Scientist: A tryptophan stands out at this site, on a helix beside a strand that a binder can pair with. The target is a YgjP-like metallopeptidase domain-containing protein from Deinococcus, and the design is a 75-residue minibinder.

Target sequence: MPKGSEGQRTAKYGTARIPYTLKRRARRTLSIEVRPDGSVLAVAPLEAPEDAVELKVVKRGAWILRQQRELAKLPPPLPERRYISGESWRYLGRQHRLRLLTGEQEGVKVVRGELLVTVGTSGRAEQVVERWLRSRAAAVISERMEFCLEHAAHFGISHSGEFSLRRMRTQWGSCTRSGRLTFNPKLVQAPKECVDYVLLHELCHLTEFNHSAAYYQLLGRVLPDWKRRRERLNRLVELPQ

Starting binder: MYIYDYEEMKKIAKKQIDDAEFKDFRRVEHKGELVYVAEFEKDGERLFVVFRIGKGVVQIEIGPVTFEEALENLE

Predicted complex (target, then binder):
């Protein structure tokens, strides 16, 4: 029978209750997923008995609860961007609130705690904000690149300073073997010291392309507190969608 | 530079399953998605814990699977 039931279920794990969604697929094995919002999905073989699935969920109850606790330590996932007044935006490591204004001179101004977004019509908010964010990312990265290159020169690293911006789901930046640099414009959310870390990380690849022991020795000389900056970056910025 | 560092993820991964033998750990790009996969053996059973970086999902594959089978289960 290819039709086991699907839907919402609850497993009892000691005194805890673990709600989960049951889905079925053509496969041999069971998967249990914990999602960013803490929800649990069990994906089972088409003919797996419902009680057998529940037993496996219960057997992994400690693991499930641990993942949910670890996710609760992170900032909540950002909702899909709506570009409306009151929406929270992180810029250079600080929280800001978006405030829409109507006016002829479209643009964004940073005022203490707010991003003041002026648009001709409300339907243009996304275009105006995203254009501004990309422009700010380019400007911030250019500024910090100049600073980082001056510093890196003391360690024998030189580069033109040219880079491109590309939204990437899994990378903050990259460096090809030819030395072409690409950075994620989402870096503009981070404090400048974290931007510097990403830039220096990629610049070190001009000397040590692989993440070898030699690479980390170089990075440690160039930026001794790189581990602290990496931890800060990881805590402040949510995973891209 | 990847958003999650290989060595940091390996440390996190090693602690995933209590009283299990940690067998292997890989970072792969699967259908445009960065994943870290940790293989464990416990009581004669293979377990794979998969960190799906782009989705923010952690999942566990239960039963006799290979790395290839665990990756093919990803939707």
């Amino acid at each position: 029978m290819p039709k086991g039931s699907e839907g919402q279920r609850t497993a009892k794990y000691g005194t805890a209750r673990i709600p989960y969604t049951l889905k079925r697929r053509a496969r041999r094995t069971l998967s249990i997923e914990v999602r960013p919002d803490g929800s649990v999905l069990a994906v089972a073989p088409l003919e797996a008995p419902e009680d057998a699935v529940e037993l496996k969920v219960v057997k992994r109850g400690a693991w499930i609860l641990r993942q949910q606790r670890e996710l609760a330590k992170l900032p909540p996932p950002l909702p899909e961007r709506r570009y409306i007044s009151g929406e929270s935006w992180r810029y250079l490591g600080r929280q800001h609130r978006l405030r829409l204004l109507t006016g002829e001179q479209e643009g964004v101004k940073v005022v203490r705690g707010e991003l003041l977004v002026t648009v001709g019509t409300s339907g243009r908010a996304e275009q105006v904000v995203e254009r501004w964010l990309r422009s700010r990312a380019a400007a911030v990265i250019s500024e910090r690149m100049e600073f980082c290159l001056e510093h890196a020169a003391h360690f024998g690293i030189s580069h033109s300073g040219e880079f491109s911006l590309r939204r990437m789901r899994t990378q903050w930046g990259s460096c090809t073997r030819s030395g072409r640099l690409t950075f994620n414009p989402k870096l503009v959310q981070a404090p400048k010291e974290c931007v510097d870390y990403v830039l220096l990380h990629e610049l070190c690849h001009l000397t040590e392309f692989n993440h070898s022991a030699a690479y980390y020795q170089l990075l440690g000389r160039v930026l001794p507190d790189w581990k602290r900056r990496r931890e800060r970056l990881n805590r402040l910025v949510e995973l891209p969608q | 530079m990847y958003i999650y560092d290989y060595e940091e993820m390996k440390k996190i991964a090693k602690k995933q399953i209590d009283d299990a033998e940690f067998k292997d750990f890989r970072r792969v790009e699967h259908k445009g998605e960065l994943v870290y996969v940790a293989e464990f053996e416990k009581d004669g059973e293979r377990l794979f814990v998969v960190f799906r970086i782009g989705k923010g999902v952690v999942q566990i594959e239960i039963g006799p699977v290979t790395f290839e089978e665990a990756l093919e289960n990803l939707e």

How do they meet?

Colleague: The structures and binding outcomes here are all predictions from modelled interfaces, not measurements. The binder's fourth strand pairs with the target's Leu30 to Val34, next to that tryptophan, Trp63. Its N-terminus reaches the target's Trp172, and its C-terminal end lies by the target's Arg25, Arg27 and Thr29.

Scientist: What happens with I60E and I62G together?

Colleague: The binder's Ile60, on the fourth strand, makes a backbone hydrogen bond to the target's Ile32 and rests against Ile32 and Trp63. Ile62, just beyond, pairs with target Leu30 and also touches Ile32. Predicted binding is far weaker. Glu60 turns to the target's Arg27, Thr29 and Ser31, Gly62 only grazes Thr29, and the strand pairing slips. Losing hydrophobic cover is the likely cost.

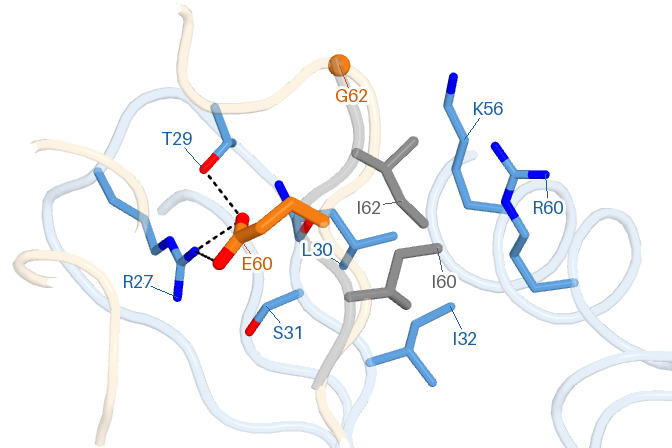
I60E and I62G, with old side chains gray, new ones orange and target residues blue, including Arg27, Thr29 and Ile32. Each close-up shows one of several predicted models, with close polar atoms joined by dashes; the text goes by what most predictions agree on, which may be fewer bonds.

Scientist: And I60E alone, replacing the same contact with target Ile32 and Trp63?

Colleague: This variant scores far below the parent, so the glutamate suffices for a large loss. Its pose is too uncertain to describe new contacts.

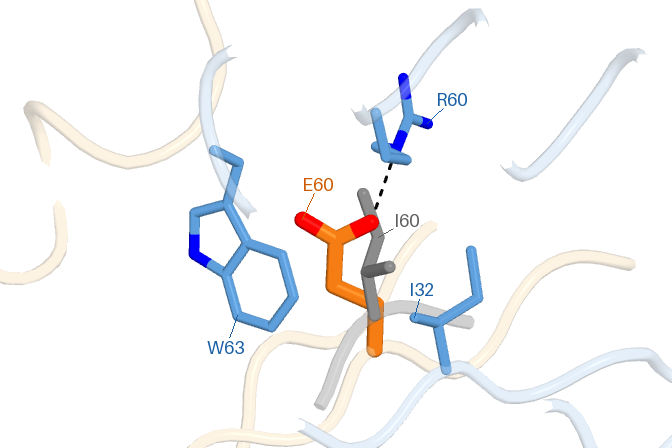
I60E with the target's Ile32, Arg60 and Trp63.

Scientist: What about E69F, in the binder's second helix?

Colleague: Glu69 has no lasting contact with the target. The edit is predicted to impair binding. Phe69 settles against target Thr29 and nearby polar bonds form, while the binder's Glu75 stops packing against target Arg25. Those contacts don't clearly explain the decline.

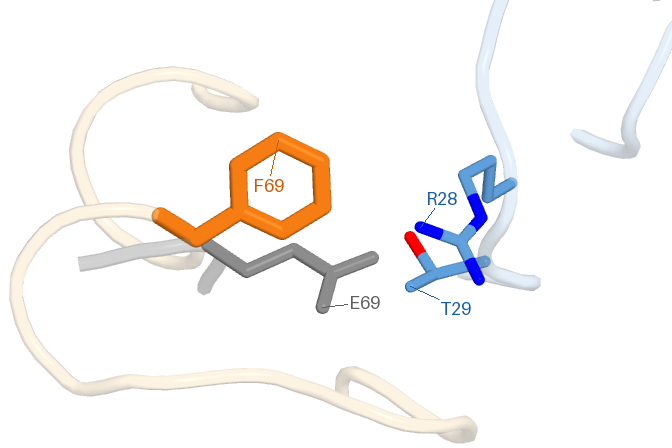
E69F with the target's Arg28 and Thr29.

Scientist: How does E61R fare on the fourth strand?

Colleague: Glu61 touches and hydrogen-bonds to the target's Ser31. Arginine is expected to hurt. It still touches Ser31 and bonds to target Thr29, but sits close to target Arg27, where the positive charges probably repel.

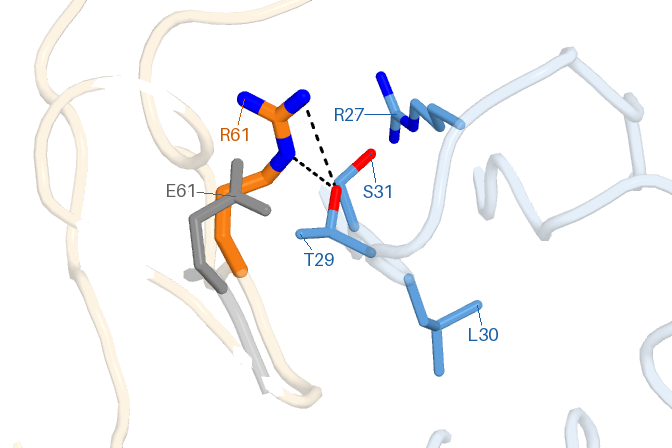
E61R beside the target's Arg27, Thr29 and Ser31.

Scientist: What does E8R with N73D do?

Colleague: Glu8, in the first helix, forms a salt bridge with target Arg230, and Asn73, in the second, bonds to target Arg27 and Thr29. Predicted binding is weaker than the parent's. Arg8 moves to the target's Asn234 and Leu239, while Asp73 keeps its partners and adds bonds to the target backbone. The lost bridge may contribute, but neither edit is isolated.

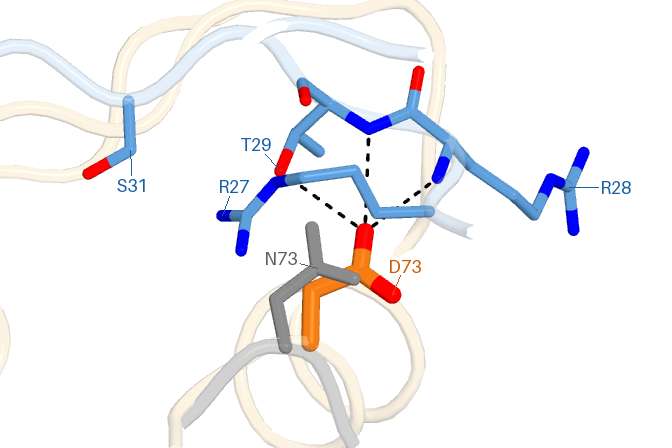
N73D with the target's Arg27, Arg28 and Thr29.

Scientist: And K55F with E61K?

Colleague: Both sit on the fourth strand, where Lys55 brushes target Pro36 and Arg169, and Glu61 bonds to target Ser31. The pair is predicted to be severely damaging. Phe55 makes little contact, Lys61 lies near target Arg27, and the binder's Ile60 loses its packing against Ile32. Repulsion again seems plausible, though the phenylalanine may share the blame.

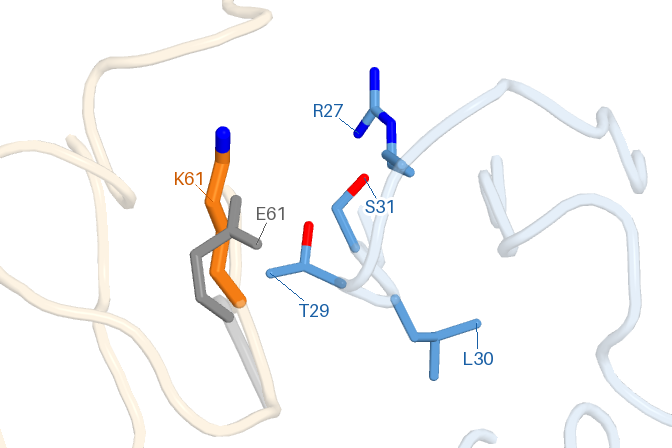
E61K with the target's Arg27, Thr29 and Ser31.

Scientist: What if I60R puts a positive charge where isoleucine meets target Ile32 and Trp63?

Colleague: Predicted binding is much weaker. The new arginine ends up near the target's Arg27, and the binder's Glu61 lets go of Ser31. Either charge fares badly here, which suggests that the missing nonpolar side chain matters most.

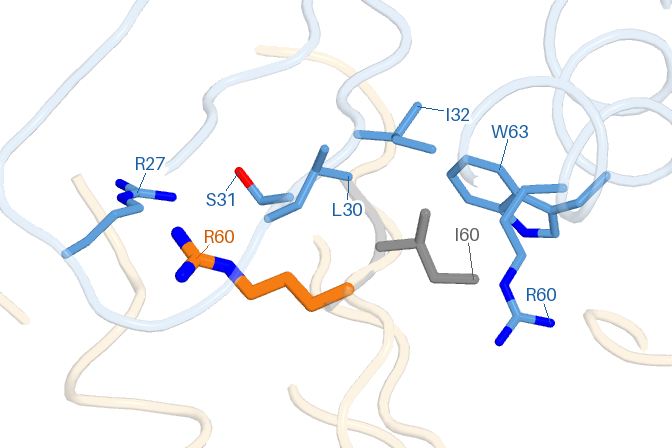
I60R with the target's Arg27, Ile32 and Trp63.

Scientist: How about G63S and E69Q?

Colleague: Gly63, in the loop after the strand, skims target Thr29, and Glu69 has no steady partner. The variant scores below the parent. Neither new residue gains contact, while the binder's Glu61 switches its hydrogen bond from target Ser31 to Thr29. The loop may need glycine's flexibility, but the contacts leave the cause open.

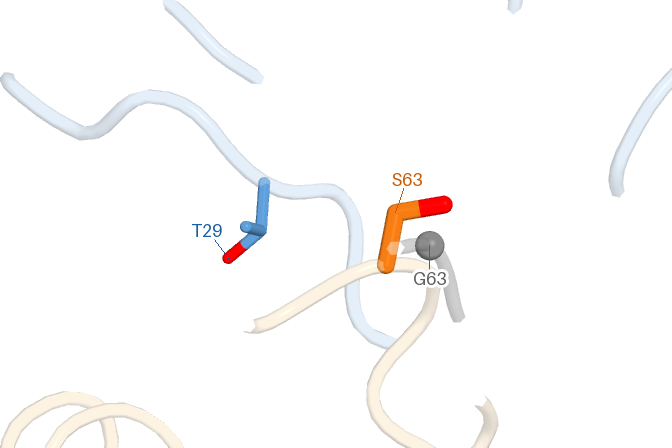
G63S beside the target's Thr29.

Scientist: What does E61I do, given that Glu61 bonds to target Ser31?

Colleague: It is predicted to be tolerated, with no real change, and is not carried forward. Ile61 leans against target Thr29. The glutamate's hydrogen bond thus looks dispensable, and the trouble with arginine and lysine more likely comes from their charge.

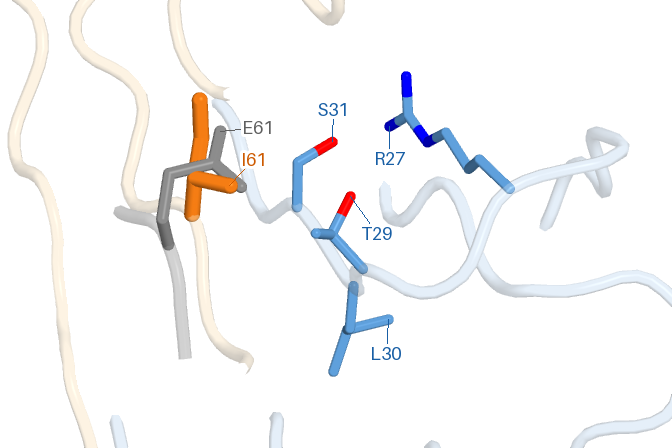
E61I with the target's Arg27, Thr29 and Ser31.

Scientist: And L47A with E61Y?

Colleague: Leu47, on the third strand, lies against the target's Arg60, and Glu61 against its Ser31. Together the edits are expected to hurt. Tyr61 still touches Ser31, but Ala47 no longer reaches the target. Shortening the leucine may be the cost, although the tyrosine's effect can't be separated from it.

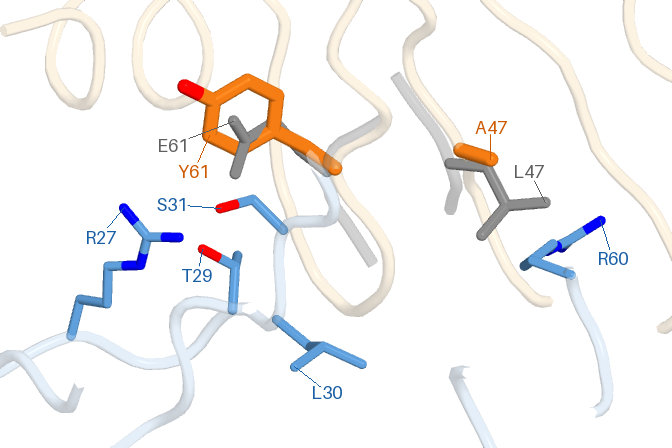
L47A and E61Y with the target's Thr29, Ser31 and Arg60.

Scientist: What about I60S, a small, neutral replacement for the residue against target Ile32 and Trp63?

Colleague: It is predicted to impair binding greatly. Ser60 holds no stable contact, and the binder's Val58 loses its backbone pairing with target Val34. Since serine has no charge, the likely problem shared by the edits here is the loss of a hydrophobic anchor for the strand.

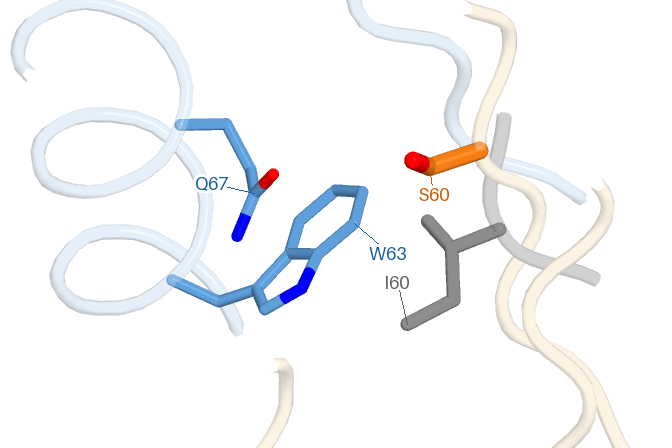
I60S, with the old binder laid onto the new pose, and the target's Trp63 and Gln67.

Scientist: How do I3E and Q59R fare together?

Colleague: Ile3, in the N-terminal loop, pairs with target Thr170 and lies along Thr170 to Trp172. Gln59, on the fourth strand, touches target Glu33. Predicted binding is about the same, so the parent stays. Glu3 comes near the like-charged target Glu202, and the binder's Met1 loses backbone bonds, but Arg59 forms a salt bridge with Glu33. A gain may be offsetting a loss.

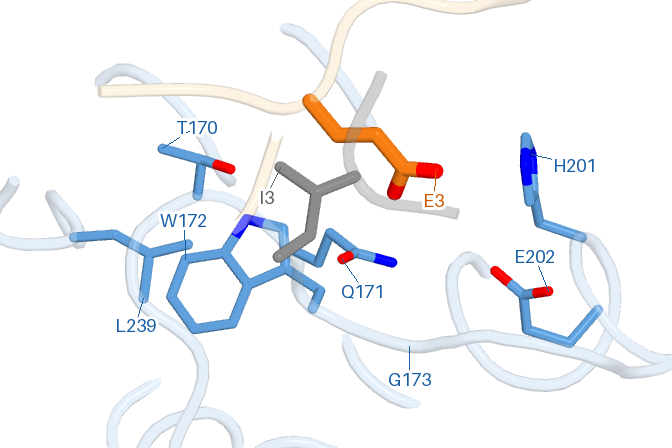
I3E with the target's Thr170, Trp172 and Glu202.

Scientist: And E8Y, at the salt bridge to target Arg230?

Colleague: That variant scores about level with the parent and isn't kept. Tyr8 only brushes the target's Arg230 and Asn234. The bridge appears unnecessary, so its loss alone probably doesn't explain the result for E8R with N73D.

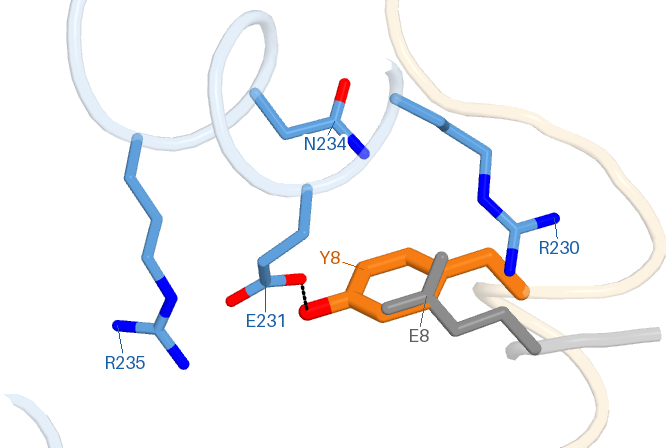
E8Y with the target's Arg230 and Asn234.

Scientist: What happens with G54Y and Q59L?

Colleague: Gly54, in the loop before the fourth strand, bonds through its backbone to target Arg169, and Gln59 touches target Glu33. The pair is predicted to be damaging. Tyr54 meets target Leu239, and the strand slides by one residue: Leu59 pairs with target Ile32 and nestles against Arg60 and Trp63. That seems a suitable home for leucine, so replacing the loop glycine may be the cost, though this variant can't establish it.

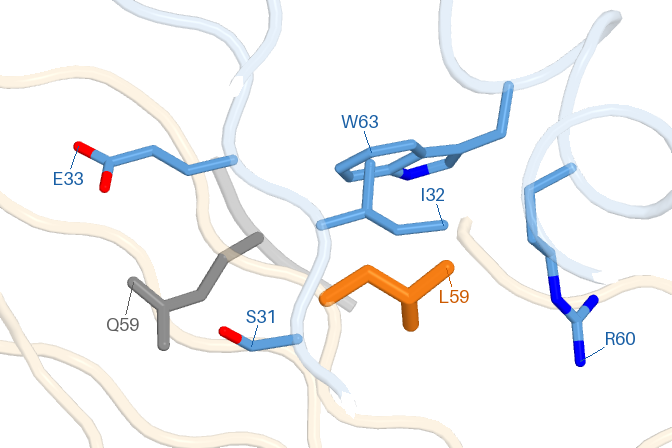
Q59L with the target's Ile32, Glu33, Arg60 and Trp63.

Scientist: What about I53P, in that same loop?

Colleague: Ile53 has no consistent target contact. The edit is predicted to improve binding, and this variant becomes the parent. Pro53 only grazes target Thr170, while the binder's Ile60 gains contact with the target's Arg60. Proline restricts the backbone and may steady the approach to the strand, since its own contact explains little.

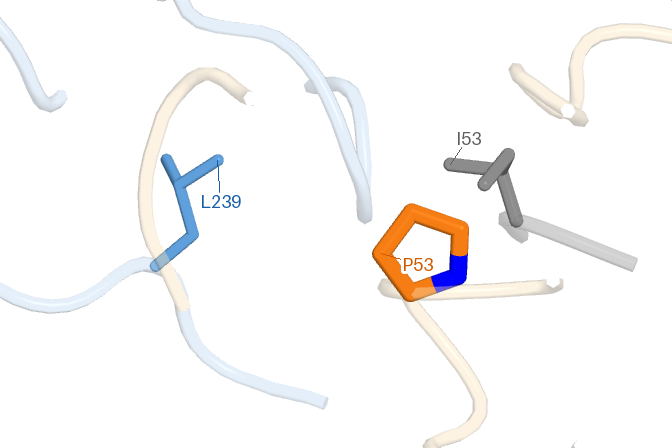
I53P with the target's Leu239.

Scientist: And Q59L with I62G, on the parent carrying Pro53?

Colleague: Here Gln59 touches target Glu33, and Ile62 pairs with the backbone of target Leu30. Predicted binding is stronger, and both edits are kept. The pose shifts, with Leu59 pairing with target Ile32 and lying against Arg60 and Trp63. The binder's Val57 takes over from Val58 opposite target Val34 and also touches Trp63, while Gly62 makes only slight contact.

Leucine probably supplies the hydrophobic anchor in this new alignment, and glycine may ease the strand's exit. Each edit also appears in a variant that scores below its parent, so context seems to matter and neither earns sole credit.

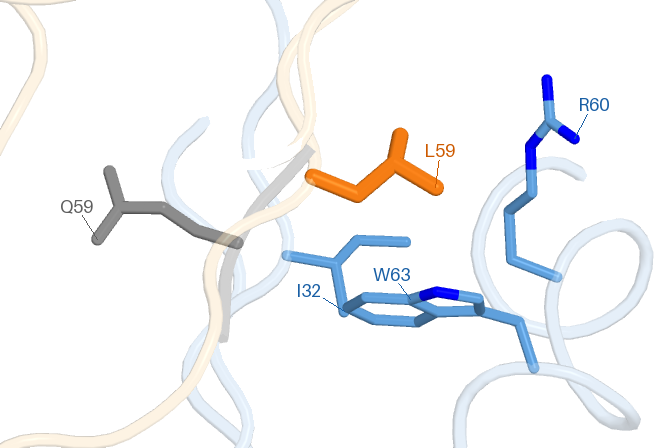
Q59L, with the old binder laid onto the new pose, and the target's Ile32, Arg60 and Trp63.

Scientist: Which design comes out best overall?

Colleague: The one carrying I53P, Q59L and I62G. It scores above the start, and its interface is predicted with confidence.

Final binder: MYIYDYEEMKKIAKKQIDDAEFKDFRRVEHKGELVYVAEFEKDGERLFVVFRPGKGVVLIEGGPVTFEEALENLE

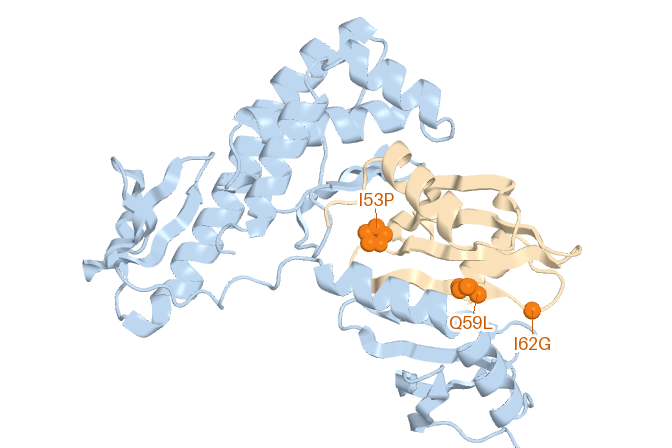
The final complex, with the target pale blue, the binder pale orange and side chains that differ from the start as orange spheres.

Scientist: So what does this target want from a binder?

Colleague: The predictions favor a strand that pairs with the target's Leu30, Ile32 and Val34 while covering Trp63 with nonpolar side chains. Ile60 is the anchor in the starting alignment, and Leu59 and Val57 cover Trp63 in the final one. Proline at binder position 53 is favored before the strand, as is glycine at 62 when combined with Pro53 and Leu59.

Polar contacts surround that core in the final model. The binder's Glu61, Glu69, Glu75 and Asp5 meet the target's Arg60, Arg28, Arg25 and Arg230, respectively. Its Arg52 bridges to target Glu33, and its Gln16 bonds to target Trp63 and Gln67, though the separate worth of these contacts is untested.

The predictions argue against charged or small polar residues at the anchor, and against positive charge at binder position 61 when it faces target Arg27. Because the strand can slide, they favor choosing each side chain for the target surface it ends up facing.